# Fitting a nanobody to a patch of charge and grease

A binding site that mixes charged and oily side chains poses two problems at once. Hydrophobic groups benefit from being covered, while charged groups resist losing their water unless they get a partner in return. Our target, an SRPBCC family protein from Henriciella, offers such a surface, with aspartates, glutamates and lysines beside isoleucines and other nonpolar residues. The binder is a nanobody.

All structures and outcomes here are computed predictions about the interface, and none is measured.

Target sequence: MTQHVIEDDFATLTAPTTLLIKRWLPGKRERVWDYLTDSDLRRKWLAAGDMAPTPGHKFTLTWRNDDLSPDAPAPEGKSGEHSLDSEIVTFDPPEKLEFRWGNGTVTFKLEQKGEKTLLTLTHTGIETRSGRVGISTGWHSHLDLLVSEVSGTERDAFWTKYEALNKIYEERVPA

Starting nanobody: EVQLVESGGGVVQPGGSLRLSCVASRIPYGLLLMAWYRQTPGNQRDWLATILDEGNIRYADSVKGRFTVSRDNAKNTVYLQMNSLRPEDTALYYCRDVIRRYWGQGTLVTVSS

Structure prediction before any mutation:
């Protein structure tokens, strides 16, 4: 059955400063969990950084988005390494990973649905409109790479997709 | 779901030209980020060009100067103008909707004497 409605791939606001985005992934939650929690696997689509399976554990996520886009240059001001100091809030394998992001929280939930996993990401506390546009763009771009990594399919260049999605989210995010 | 239909492939002599078309349907928000790829037997698909709009076009080095991508938003169509074709350009050419992650079926281009 043809299944994915294209709108399911886009981030939406479930509250004024809370964003939700979903992805269908092939296979078991345990494999997807490794892509969320193992630094070597996670850096292939998002950011490096060692996580201990302990609420309260402090760690640093480090993005090198240029490495995700070898055939397209970063937009002005986006090149280079960026880091976030974070803290584990929930570490409940293979179901729920939650960590701090500034004044907000990022939550990944994994649900097993037959031969597929439904990943739901919730990101709270995004206080400015420009932040909601940027975070929506970033998560959408990174999650598409996660889908490619888990599925073993062709990857689109990160920065090329990012630029296009940014224009889409500028129109979609309420004023 | 998105449908992408490529056309315009065929047999052409070296040095000749072809224009490929990709018509998209069932595309909420219209054409967004579109790309052309090609594939020879036994190989991965090779990226050729990507277009968002007239100011945001990129080409692979192998086709720069010979291929031009364009779009007609009113017709939901993307074009690949291929000039100065070489036998090495023989391949199955695919349109890709990069945002929605769909491929067309491909159109065959054969460049031979």
């Amino acid at each position: 059955m043809t299944q994915h409605v294209i709108e399911d791939d886009f981030a939406t606001l479930t509250a004024p400063t809370t964003l939700l985005i979903k992805r269908w992934l092939p296979g078991k939650r345990e494999r997807v969990w490794d892509y969320l929690t193992d630094s070597d696997l996670r850096r292939k689509w998002l950011a490096a950084g060692d996580m201990a399976p302990t609420p309260g554990h402090k760690f640093t996520l480090t993005w090198r988005n240029d490495d995700l886009s070898p055939d397209a240059p970063a937009p002005e001001g986006k090149s280079g390494e960026h880091s976030l100091d974070s803290e584990i809030v929930t570490f409940d394998p293979p179901e729920k990973l939650e960590f701090r992001w500034g004044n907000g929280t990022v939550t990944f939930k994994l649900e097993q649905k037959g031969e597929k996993t439904l990943l739901t990401l919730t990101h709270t506390g995004i206080e400015t409109r420009s932040g909601r546009v940027g975070i929506s763009t970033g998560w959408h771009s990174h999650l598409d790479l996660l889908v490619s990594e888990v599925s073993g399919t062709e990857r689109d260049a990160f920065w090329t997709k990012y630029e296009a999605l940014n224009k889409i989210y500028e129109e979609r995010v309420p004023a | 779901e998105v449908q992408l239909v490529e056309s315009g492939g065929g047999v052409v002599q070296p040095g000749g030209s072809l224009r490929l078309s990709c018509v998209a349907s069932r595309i909420p928000y219209g054409l967004l980020l579109m790309a052309w790829y090609r594939q020879t037997p036994g190989n991965q698909r090779d990226w050729l060009a990507t277009i968002l709009d007239e100011g945001n076009i990129r080409y692979a080095d192998s086709v720069k100067g010979r291929f031009t991508v364009s779009r007609d938003n009113a017709k939901n169509t993307v074009y690949l103008q291929m000039n100065s074709l070489r036998p090495e350009d023989t391949a199955l050419y695919y349109c890709r909707d990069v945002i929605r992650r769909y491929w067309g079926q491909g159109t065959l281009v054969t460049v031979s004497s």

Numbering runs sequentially along each chain, without an antibody numbering scheme. Mutations are always in the binder, and each candidate is built from, and compared with, the best design so far.

## 1. Positions 50, 98 and 101

The first candidate combines T50->R in CDR2 with V98->Y and R101->K in CDR3. T50 rests on target T160, V98 touches target D156 and K161, and R101 forms salt bridges with target D9 and D144.

After these mutations, the binder shows a predicted loss in affinity relative to the start. R50 pairs with target D71 and E154, Y98 hydrogen-bonds to the backbone of target A157, and K101 keeps both bridges. However, the nanobody sits differently, so the new bonds may come at the expense of overall fit.

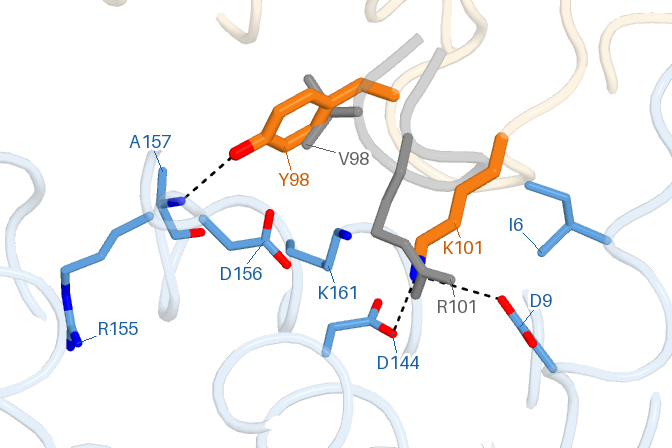
R101->K and V98->Y near target D9, D144, D156 and K161, with old side chains gray, new ones orange and target residues blue. Dashes in these pictures mark polar contacts in a single prediction; the text counts only contacts that most of the models share.

## 2. Position 53

D53->L replaces a CDR2 aspartate that forms a salt bridge with target K167.

Under this mutation, computed affinity moves downward. L53 lies against target E163, A164 and K167, and binder E54 takes over the bridge. Binder Y29 and L52 lose packing contacts, which may outweigh what the leucine adds.

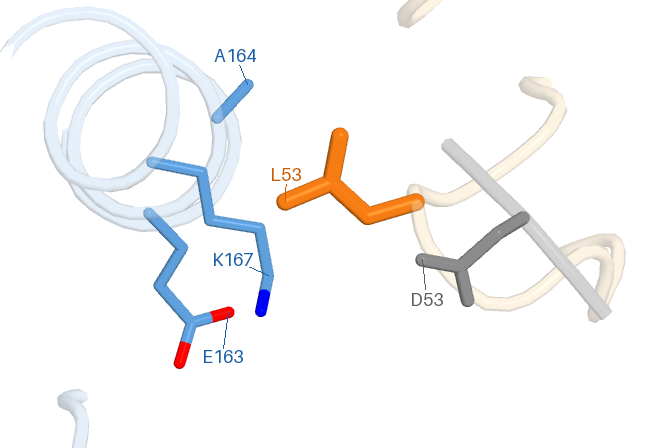
D53->L beside target E163, A164 and K167.

## 3. Position 96

R96->Y changes the CDR3 arginine that pairs with target D156.

Given this mutation, the binder is predicted to bind worse. Y96 finds no lasting contact and the pose shifts. A neutral ring cannot supply the countercharge for an aspartate, so the lost bridge is the likely cause.

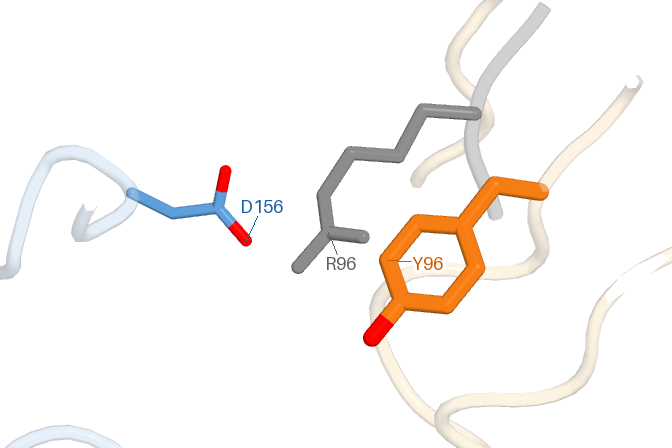
R96->Y near target D156.

## 4. Positions 29, 58, 96 and 100

Here Y29->F, R58->Y, R96->A and R100->G come together. In that order, the original residues hydrogen-bond to target E7, lean on target P73, pair with target D156 and cover target I6.

With these mutations, the binder is expected to bind far less avidly. No reliable bound arrangement emerges. Losing R96 is a plausible contributor, but the four effects cannot be separated.

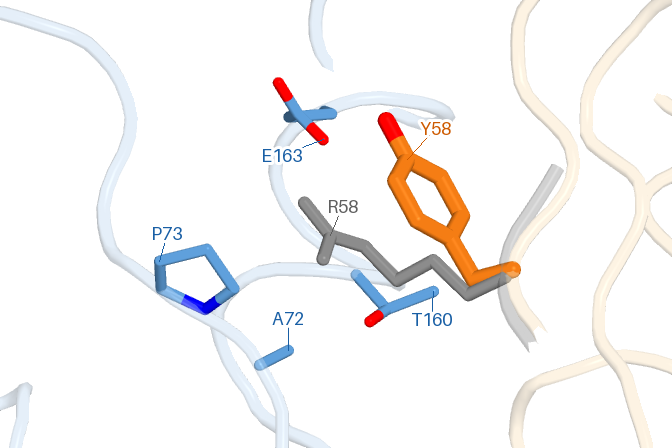
R58->Y near target A72, P73, T160 and E163, with the variant laid onto the earlier pose.

## 5. Positions 32, 53 and 100

This candidate carries L32->I, D53->L and R100->G. L32, in CDR1, touches target I168, D53 pairs with target K167, and R100 lies on target I6.

After these mutations, modelled affinity is higher, and this becomes the best design so far. I32 reaches both A164 and I168 on the target helix, and binder Y29 gains contact with I168. L53 has no stable partner, and G100 only grazes target H4 and I6. Better coverage of the helix's nonpolar face may explain the gain. Since D53->L alone was unfavorable, its companions probably make the difference.

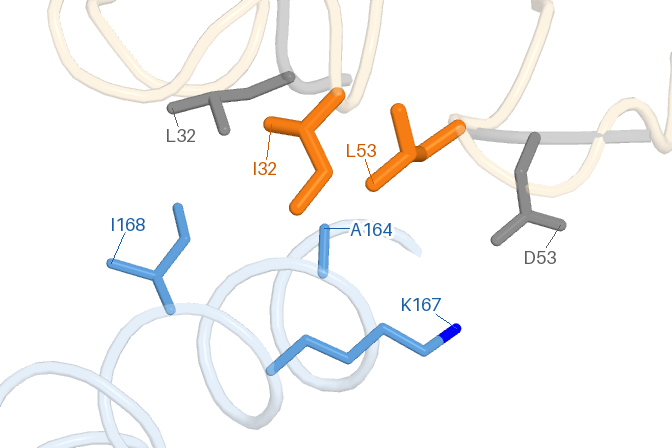
L32->I and D53->L beside target A164, K167 and I168.

## 6. Position 33

L33->H alters a CDR1 leucine nestled against target T160, K161 and A164.

After this mutation, the binder shows a large predicted loss in affinity. H33 touches the same three residues, although binder Y102 loses a hydrogen bond to the backbone of target I6. The contacts explain little of the drop. Perhaps a flat, polar ring is costly to bury where leucine fits.

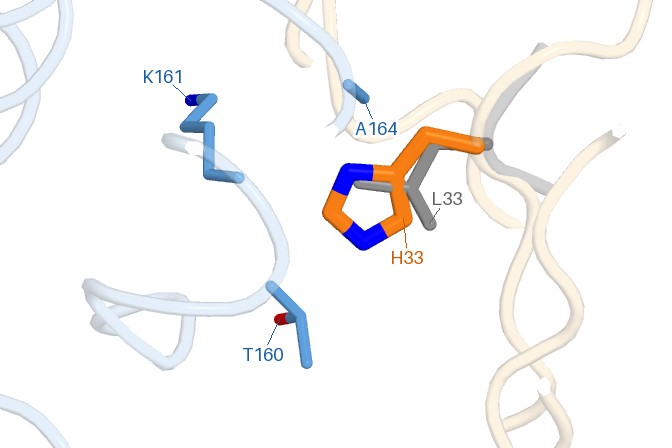
L33->H against target T160, K161 and A164.

## 7. Positions 29, 54, 96 and 101

The mutations are Y29->H, E54->L, R96->I and R101->T. Y29 now covers target I6, F10 and I168. E54 pairs with target K167, R96 with target D156, and R101 with target D9 and D144.

Under these mutations, computed affinity falls steeply, and the binder has no dependable placement. Removing three charged partners at once probably leaves too little to orient it.

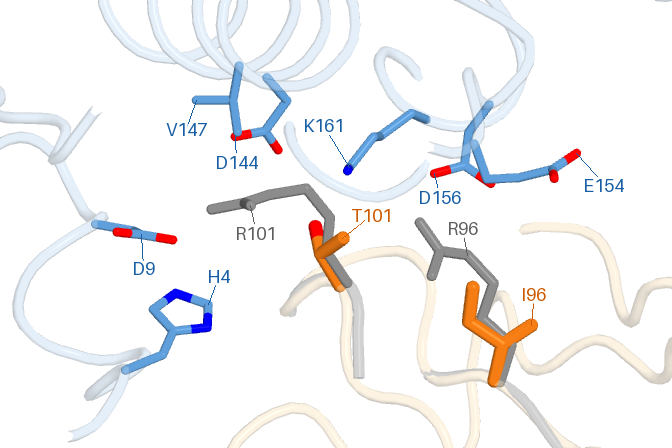
R101->T and R96->I near target D9, D144, E154 and D156, with the variant laid onto the earlier pose.

## 8. Position 52

L52->G removes a CDR2 side chain that only brushes target T160.

Given this mutation, the binder is predicted to bind better, and the candidate becomes the best design so far. G52 makes no consistent contact, so the contacts do not explain the gain. Glycine may let this version of the loop settle more comfortably.

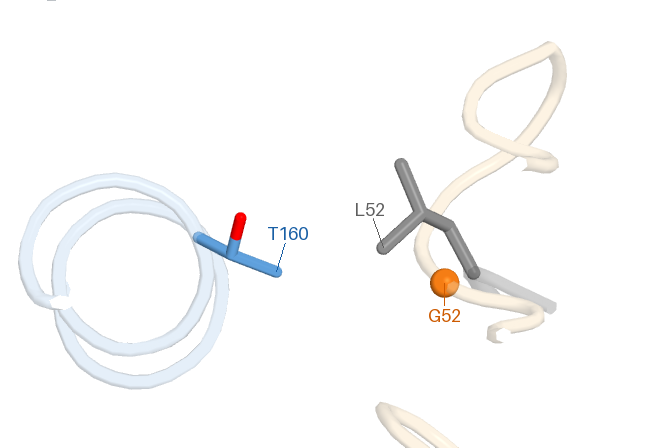
L52->G near target T160.

## 9. Positions 52, 53, 56 and 100

G52->L restores the leucine, alongside L53->P, N56->V and G100->S. Beforehand, G52 has no steady partner, L53 touches target K167, N56 skims target E163, and G100 makes a backbone hydrogen bond to target H4.

With these mutations, the binder is expected to bind more avidly, and all four are carried forward. P53 fits against target A164 and K167, while S100 and binder V2 meet target I6. L52 and V56 contribute little direct contact. Proline restricts the backbone and may hold CDR2 in a useful shape, though this candidate alone cannot assign credit.

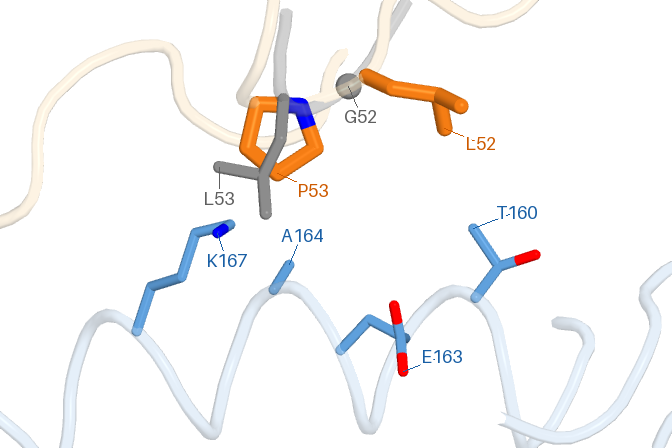
L53->P and G52->L near target T160, E163, A164 and K167.

## 10. Positions 53, 56 and 98

Next come P53->L, V56->N and V98->I. P53 rests on target A164 and K167, and V56 has no regular partner. V98 touches target D156 and hydrogen-bonds through its backbone to target K161.

After these mutations, modelled affinity is much lower. I98 keeps valine's contacts and N56 stays unengaged, while L53 reaches K167 but not A164. That small difference points tentatively to position 53.

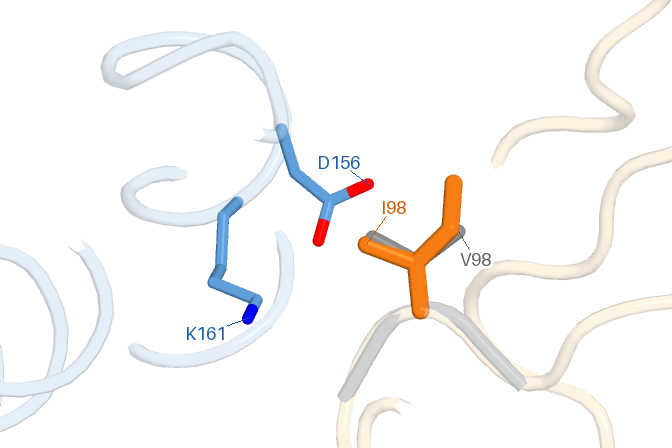
V98->I beside target D156 and K161.

## 11. Positions 26, 28, 32 and 96

This candidate combines R26->E, P28->L, I32->E and R96->I. R26 has no settled contact, P28 touches target I6, I32 covers target I168, and R96 engages target E154 and D156.

After these mutations, the binder shows a large predicted loss in affinity, with no trustworthy pose. Placing a charge at a hydrophobic contact while removing one from an acidic patch could hurt in both places.

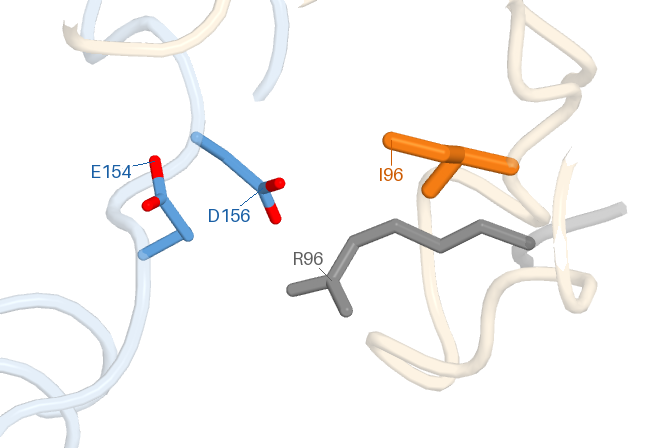
R96->I near target E154 and D156, with the variant laid onto the earlier pose.

## 12. Positions 53, 98 and 100

P53->L and V98->I now join S100->G. P53 sits on target A164 and K167, V98 on target D156 and K161, and S100 on target I6.

Under these mutations, computed affinity moves downward. L53 touches target E163, A164 and K167, and I98 adds packing against K161. G100 and binder V2 give up most of their contact with I6, while binder R101 and Y102 gain hydrogen bonds to target H4. Those additions apparently do not make up for what is replaced.

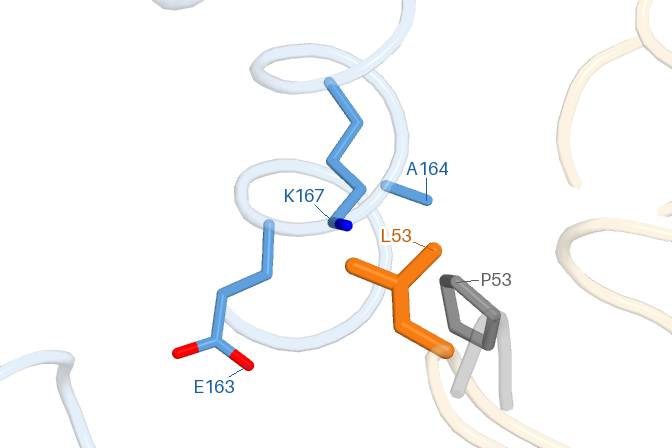
P53->L beside target E163, A164 and K167.

## 13. Position 53

P53->L is made alone, replacing the ring that meets target A164 and K167.

Given this mutation, the binder is predicted to bind far worse. L53 holds no steady contact, though binder I32 picks up A164. This isolates the value of proline. Because leucine does touch the helix in candidates 10 and 12, which also fall short, proline's advantage may lie in loop shape as much as in contact.

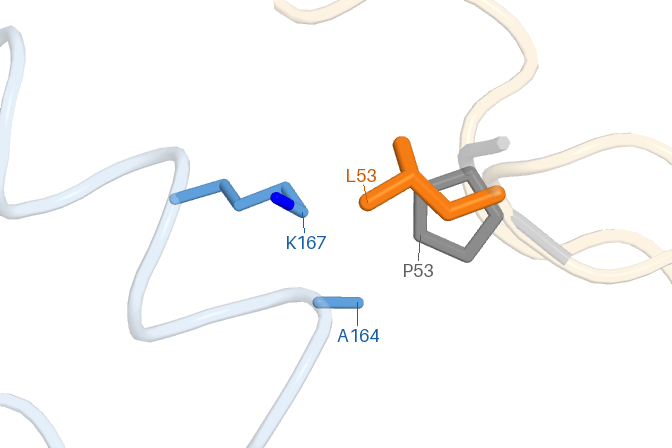
P53->L near target A164 and K167.

## 14. Positions 96, 98 and 99

R96->S, V98->N and I99->T all fall in CDR3. R96 pairs with target D156, the backbones of V98 and I99 hydrogen-bond to target K161, and I99 covers target L165 and I168.

With these mutations, the binder is expected to bind far less avidly, and its position becomes uncertain. Small polar side chains probably replace neither the charge nor the hydrophobic cover.

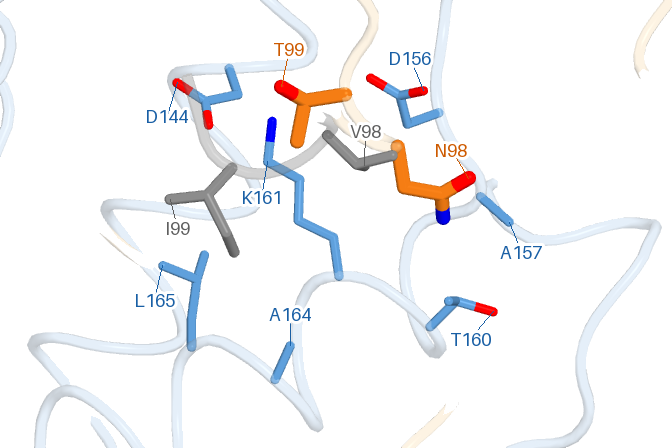
I99->T and V98->N near target D156, K161, A164 and L165, with the variant laid onto the earlier pose.

## 15. Positions 28, 32, 100 and 101

The mutations are P28->Y, I32->L, S100->L and R101->Y. P28 and S100 touch target I6, I32 touches target I168, and R101 bridges target D9 and D144.

After these mutations, modelled affinity is much lower, and no convincing complex forms. Crowding around I6 and the loss of both bridges are plausible causes, but neither is isolated.

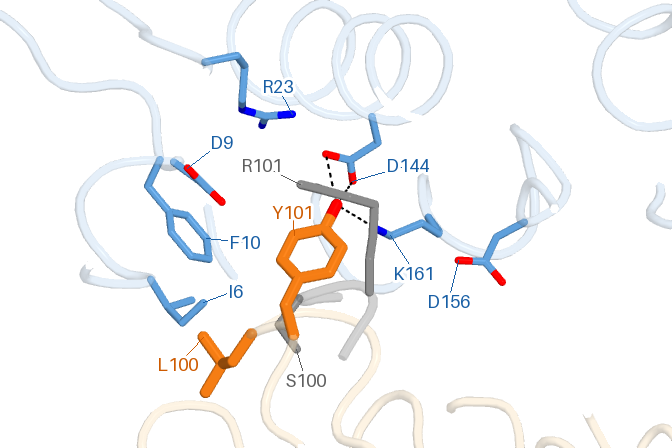
R101->Y and S100->L near target I6, D9 and D144, with the variant laid onto the earlier pose.

## What this target wants

Candidate 9 is the best design overall. It differs from the start by L32->I, D53->P, N56->V and R100->S, and is predicted to bind far better, with a confidently modelled interface.

Final nanobody: EVQLVESGGGVVQPGGSLRLSCVASRIPYGLILMAWYRQTPGNQRDWLATILPEGVIRYADSVKGRFTVSRDNAKNTVYLQMNSLRPEDTALYYCRDVISRYWGQGTLVTVSS

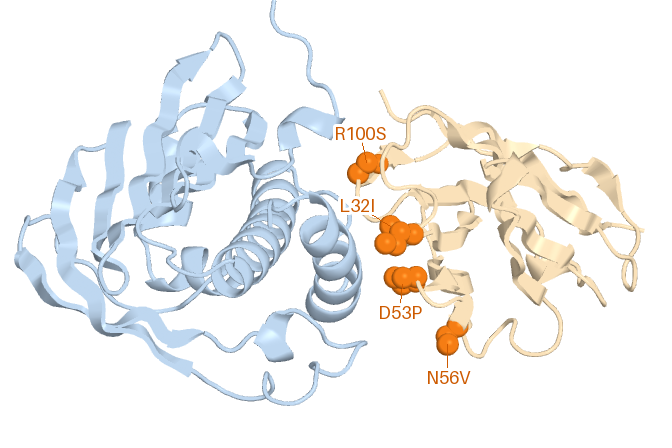
The final complex, with the target pale blue, the binder pale orange and side chains that differ from the start as orange spheres.

The predictions favor two arginines in CDR3: R96 facing target D156, and R101 between target D9 and D144. Every candidate replacing either fares worse, although only R96 is tested alone.

They also favor hydrophobic cover on the target helix. Binder L33 meets target T160 and A164, while binder Y29, I32 and I99 gather around target I168. The backbones of binder V98 and I99 hold target K161. In the final CDR2, proline is preferred over leucine at 53, while positions 52 and 56 offer little direct contact. Binder V2, P28 and a small serine at 100 cover target I6.

The changes to avoid, on these predictions, are neutral replacements for the two arginines, polar residues at the hydrophobic contacts (most clearly binder position 33), and larger side chains whose only merit is touching more of the target.